Interviewer: The target is a Streptomyces recombinase family protein, possibly just one domain of it: MTTHDEPRTLVFIYDREETTQTDRLNTRIALCRAFAAQMNWEVVGQWVDRGDAAVSERRPFWQGMIAAMRHEGRGRRFVCLVASWERIAYDPVTSDRLRQLVSNIDGVCVAVDDAAGEVQPRSEPAAIRGVDANGKPRT

The starting design is a 76-residue minibinder: PARVRIPVGDDGPWIVLEIAPDDDDDEGTASYFQLNARNRPPAEIREELLEQIALAGPPPEERAEAERQLDEALAQ

Where do they meet?

Designer: The binder's third strand pairs with the target's backbone from V44 to V48, while its first helix lies against the target helix spanning P60 to E72. Target W47 and F61 sit between these contacts. All structures and binding effects here are computational predictions, not experimental measurements.

Interviewer: The starting design is our baseline, and swaps are always in the binder. Take L35V/E51L/L55K. Strand residue L35 touches target V44 and W47. On the helix, E51 touches target A67 and hydrogen-bonds to H71, while L55 meets target Q63. In what direction, if any, would binding move?

Designer: Sharply downward, by prediction. No reliable pose emerges. Smaller nonpolar contacts or a missing hydrogen bond could be responsible, but the swaps can't be separated.

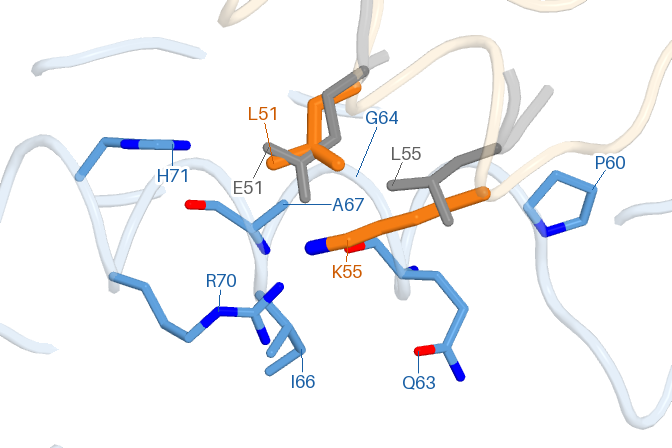
L55K and E51L overlaid on the baseline pose near target Q63, A67 and H71, with old side chains gray, new ones orange and target residues blue. Each close-up shows one of several predicted models, with close polar atoms joined by dashes; the text follows the consensus of the predictions, so the two can differ.

Interviewer: Strand residue F33 rests against target W47 and F61. I'm tempted to drop F33D from the panel. Would I miss a better binder?

Designer: No, drop it; predicted binding declines steeply. The mutant finds no convincing placement. Burying a short, charged side chain against aromatic rings probably costs too much lost hydration.

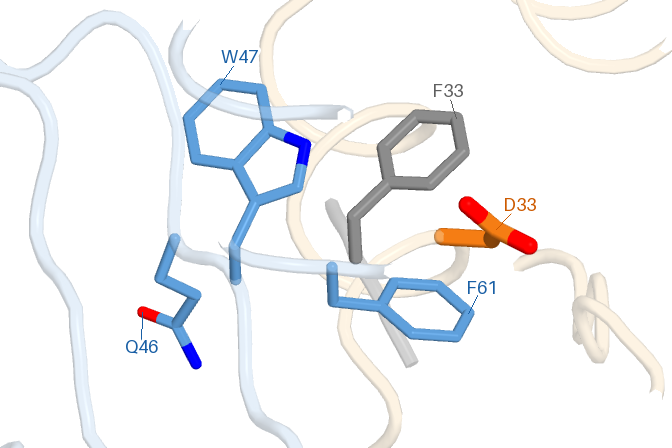
F33D overlaid on the baseline pose beside target W47 and F61.

Interviewer: Next is L35E/E48M/Q52L. L35 touches target V44 and W47, E48 touches target H71 near E72, and Q52 hydrogen-bonds to target W47 and the G64 backbone. Claim: this mutant beats the baseline. Agree or disagree?

Designer: Disagree; it's predicted to bind far worse, and its pose is uncertain. Glutamate brings charge to a nonpolar contact, and leucine cannot make glutamine's side-chain hydrogen bonds. Either might matter.

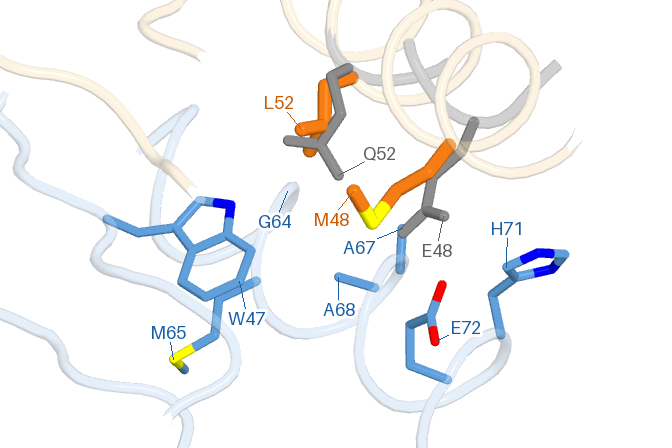
Q52L and E48M near target W47, G64, H71 and E72.

Interviewer: Which way does binding move with L35I/R40Q/L55I? The leucines touch target V44, W47 and Q63, and loop residue R40 forms a salt bridge with target E72.

Designer: A long way down, in the prediction. I35 keeps target W47 but loses V44, Q40 makes a neutral hydrogen bond to E72, and I55 still touches Q63. Binder L17 also leaves target F61, and Q34 loses its side-chain bond to target Q46. Several small losses may add up.

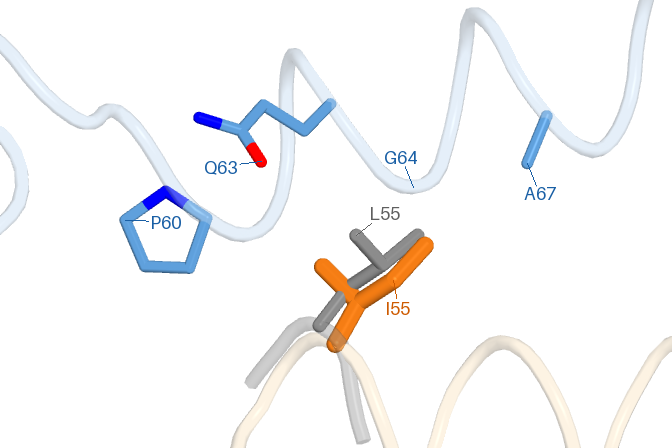
L55I beside target P60, Q63, G64 and A67.

Interviewer: L17, on the second strand, touches target F61. Q34 bonds to target Q46 through backbone and side chain, and Q52 bonds to target W47 and G64. Would L17I/Q34F/Q52V tighten or loosen the grip?

Designer: The expected grip is much looser, with no dependable pose. Replacing both glutamines removes their side-chain hydrogen bonding, a plausible cause, though L17I could contribute.

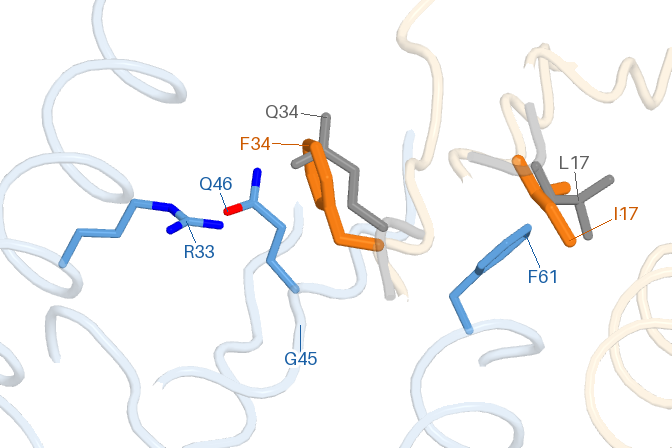
Q34F and L17I overlaid on the baseline pose near target Q46 and F61.

Interviewer: Y32 hydrogen-bonds to target Q46 and pairs with V48, R40 bridges to target E72, and E51 bonds to target H71. Does Y32L/R40N/E51Y weaken or strengthen binding?

Designer: It greatly weakens predicted binding, and the binder's position is unresolved. Polar contacts along both strand and helix are altered together, so I can't single one out.

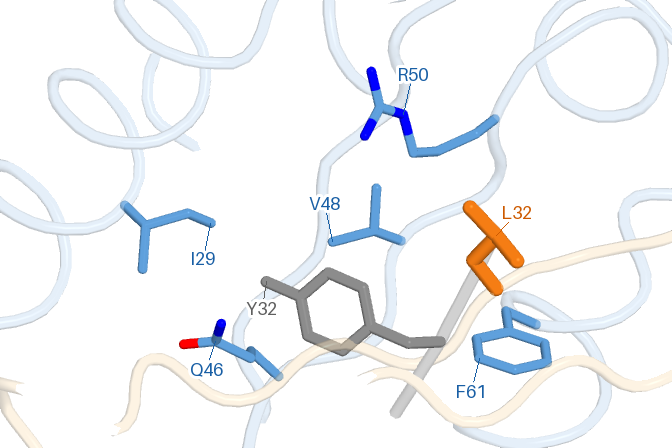
Y32L near target I29, Q46 and V48.

Interviewer: Loop residue A30 only grazes target R50, while E51 and L55 face target A67, H71 and Q63. Where, if anywhere, would A30N/E51G/L55E move binding?

Designer: Far downward, as computed, with no trustworthy pose. Glycine removes a side chain and tends to destabilize helices, and glutamate replaces a nonpolar contact with charge. Both are suspects. The baseline remains the starting design.

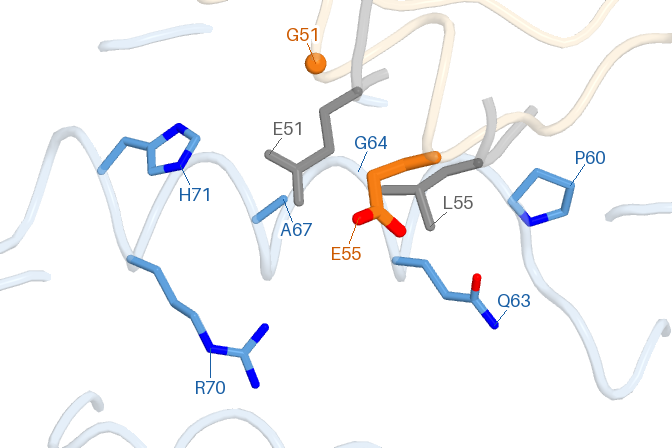
L55E and E51G facing target Q63, A67 and H71.

Interviewer: Now E51W alone, replacing the glutamate that touches target A67 and bonds to H71. Would leaving it out cost me a better binder?

Designer: No, predicted binding declines. Tryptophan rests against target H71 but loses the hydrogen bond and the A67 contact. Binder E48 picks up a bond to H71, while Y32 loses target Q46 and L35 loses target V44. Bulk seems a poor substitute for glutamate's fit.

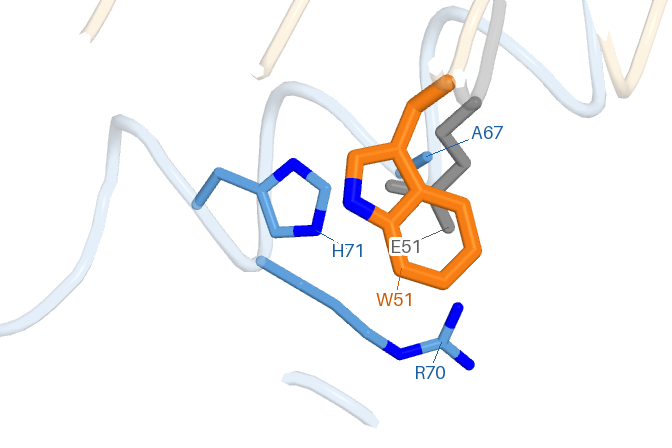
E51W beside target A67, R70 and H71.

Interviewer: E51D keeps the charge at that same contact with target A67 and H71. Suppose I claim it beats the baseline.

Designer: I disagree; modelled binding is much worse. Aspartate, one carbon shorter, hardly reaches target H71. Binder L17 and L55 lose their contacts too, although W14 gains target R33. Charge alone apparently isn't enough; the site seems to need glutamate's reach.

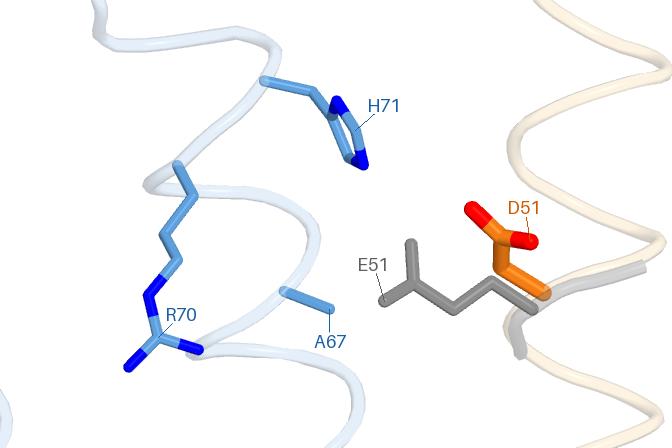
E51D beside target A67, R70 and H71.

Interviewer: L55 lies against target Q63. Which direction does binding take with L55A alone?

Designer: Steeply downward, in the prediction, and no clear pose forms. Alanine suits helices, so the likelier problem is the missing bulk of leucine against the target.

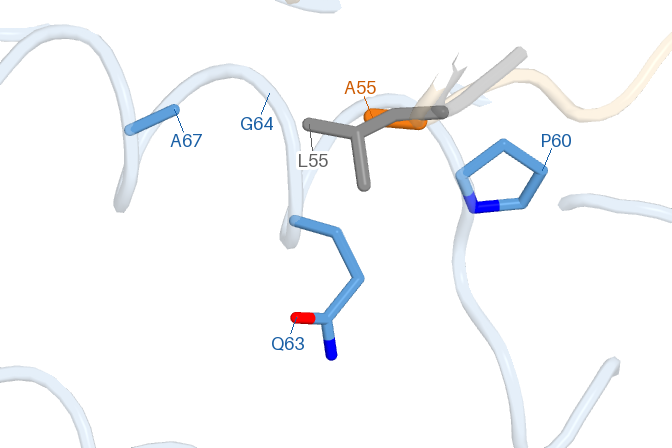
L55A near target P60, Q63 and G64.

Interviewer: Back to F33, against target W47 and F61. Would F33M tighten or loosen the grip?

Designer: It's predicted to tighten it, and this becomes the baseline. Methionine keeps both aromatic partners. Binder W14 gains target R33, and Q52 trades its bond to the target's G64 backbone for one to P60. L17 leaves target F61, and Q34 loses its side-chain bond to target Q46. A flexible nonpolar chain may let the surfaces settle better, without the burial penalty of aspartate.

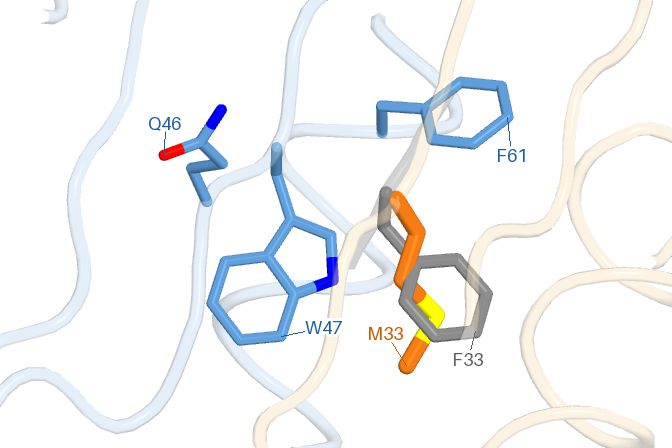
F33M beside target Q46, W47 and F61.

Interviewer: On that baseline, S31 hydrogen-bonds to the target's R50 backbone and touches F61. Does S31L weaken or strengthen binding?

Designer: Computed binding weakens greatly. Leucine touches target W47 and F61, but the hydrogen bond is gone and the binder shifts. Some contacts form with target G64 and E72, while others with R33, T20 and Q46 disappear. The small hydroxyl side chain probably helps hold the strand in place.

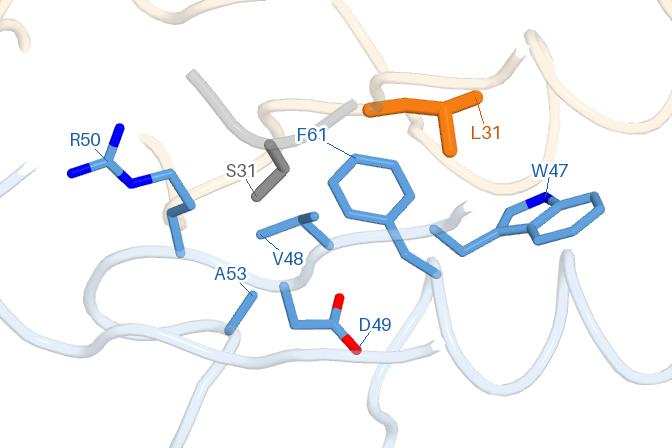
S31L among target W47, R50 and F61.

Interviewer: Consider Y32V/E48I/P58A. Y32 contacts target Q46 and V48, E48 touches target H71 and the like-charged E72, and loop residue P58 has no steady partner. Does binding move?

Designer: It's predicted to stay about level, so we keep the baseline. V32 loses target Q46 but retains backbone pairing and contact with V48. I48 touches the same residues without the charge repulsion, and A58 stays out of contact. The swaps may each be mild, or may cancel.

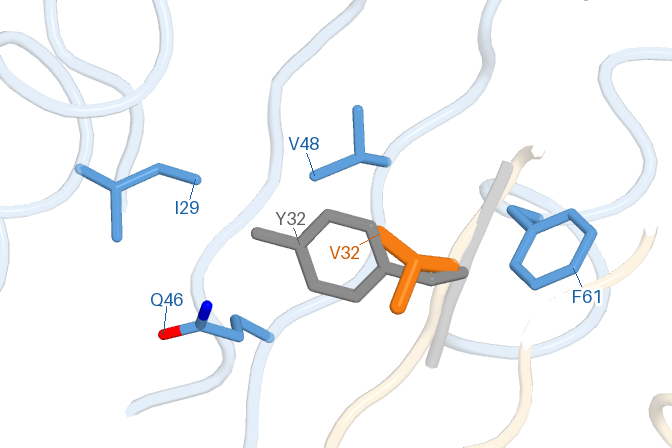
Y32V near target I29, Q46 and V48.

Interviewer: I'm inclined to skip Y32W, which replaces that same tyrosine beside target Q46 and V48. Would I be passing up a better binder?

Designer: No, expected binding is about the same, and the baseline stands. Tryptophan additionally reaches target I29 and P137 and preserves the V48 pairing, but the hydrogen bond to Q46 goes, and binder Q34 packs less against Q46. The backbone may matter more here than side-chain size.

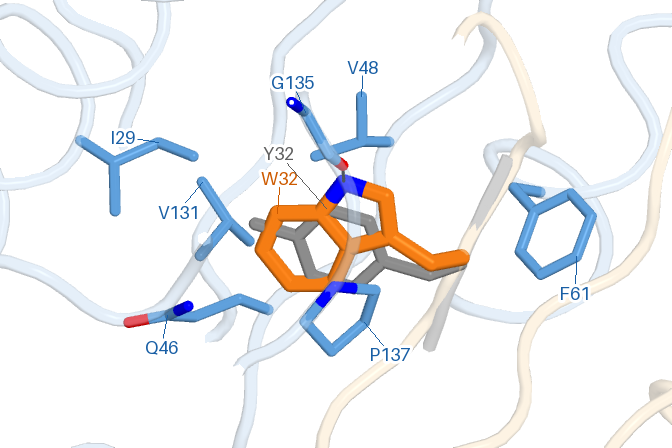
Y32W near target I29, Q46, V48 and P137, with the old binder overlaid on the new pose.

Interviewer: M33 touches target W47 and F61, E47 touches target H71, and E51 contacts target A67 and H71. Claim: M33Q/E47S/E51K improves on the baseline. Your view?

Designer: Disagree; it's predicted to bind worse. Q33 still meets both rings, but S47 and K51 have no steady partners. Binder E48 leaves target H71 and gains A68, and R40 packs less against target E72. Lost H71 contacts or added polarity beside the rings could explain it.

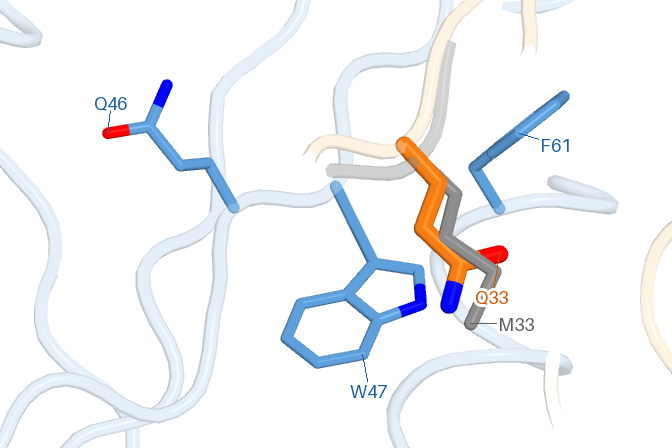
M33Q beside target Q46, W47 and F61.

Interviewer: Loop residue G9 has no steady contact, G28's backbone bonds to target R50, and Q34 pairs with and touches target Q46. Which way does binding go with G9D/G28A/Q34E?

Designer: Upward, by prediction, making this the baseline. D9 forms a salt bridge with target R33, A28 keeps the R50 bond and touches target T20, and E34 adds a side-chain hydrogen bond to target Q46. Meanwhile binder T29 loses T20 and Y32 loses Q46. Complementary charge and less floppy loops may help, but no swap is tested alone.

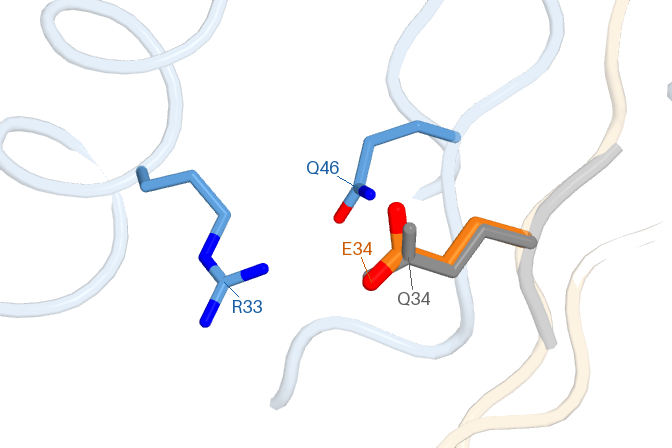
Q34E near target R33 and Q46.

Interviewer: Which design comes out best overall?

Designer: The one carrying G9D/G28A/F33M/Q34E, with a confidently modelled interface and far better predicted binding than the start: PARVRIPVDDDGPWIVLEIAPDDDDDEATASYMELNARNRPPAEIREELLEQIALAGPPPEERAEAERQLDEALAQ

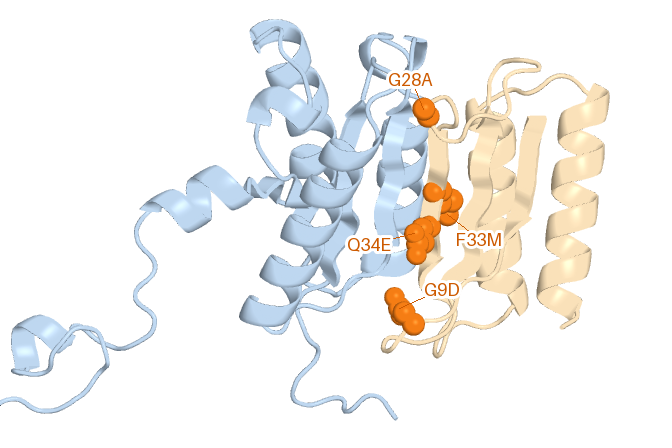
The final complex, with the target pale blue, the binder pale orange and side chains that differ from the start as orange spheres.

Interviewer: So what does this target want from a binder?

Designer: The predictions favor a strand whose backbone pairs with target V44, Q46 and V48. Along it, they favor serine at binder position 31 for the target's R50 backbone, and a flexible nonpolar methionine at 33 against target W47 and F61. Position 32 accepts varied sizes.

On the helix, they favor glutamate at 51, long enough to bond to target H71, and leucine at 55 against target Q63. Binder L35, R40 and Q52 look worth keeping, though they change only in combinations. Similarly tentative support goes to aspartate at 9 for target R33, alanine at 28 for T20 and glutamate at 34 for Q46.

They argue against charge at 33, nonpolar bulk at 31, a shorter or much bulkier residue at 51, and trimming 55 to alanine.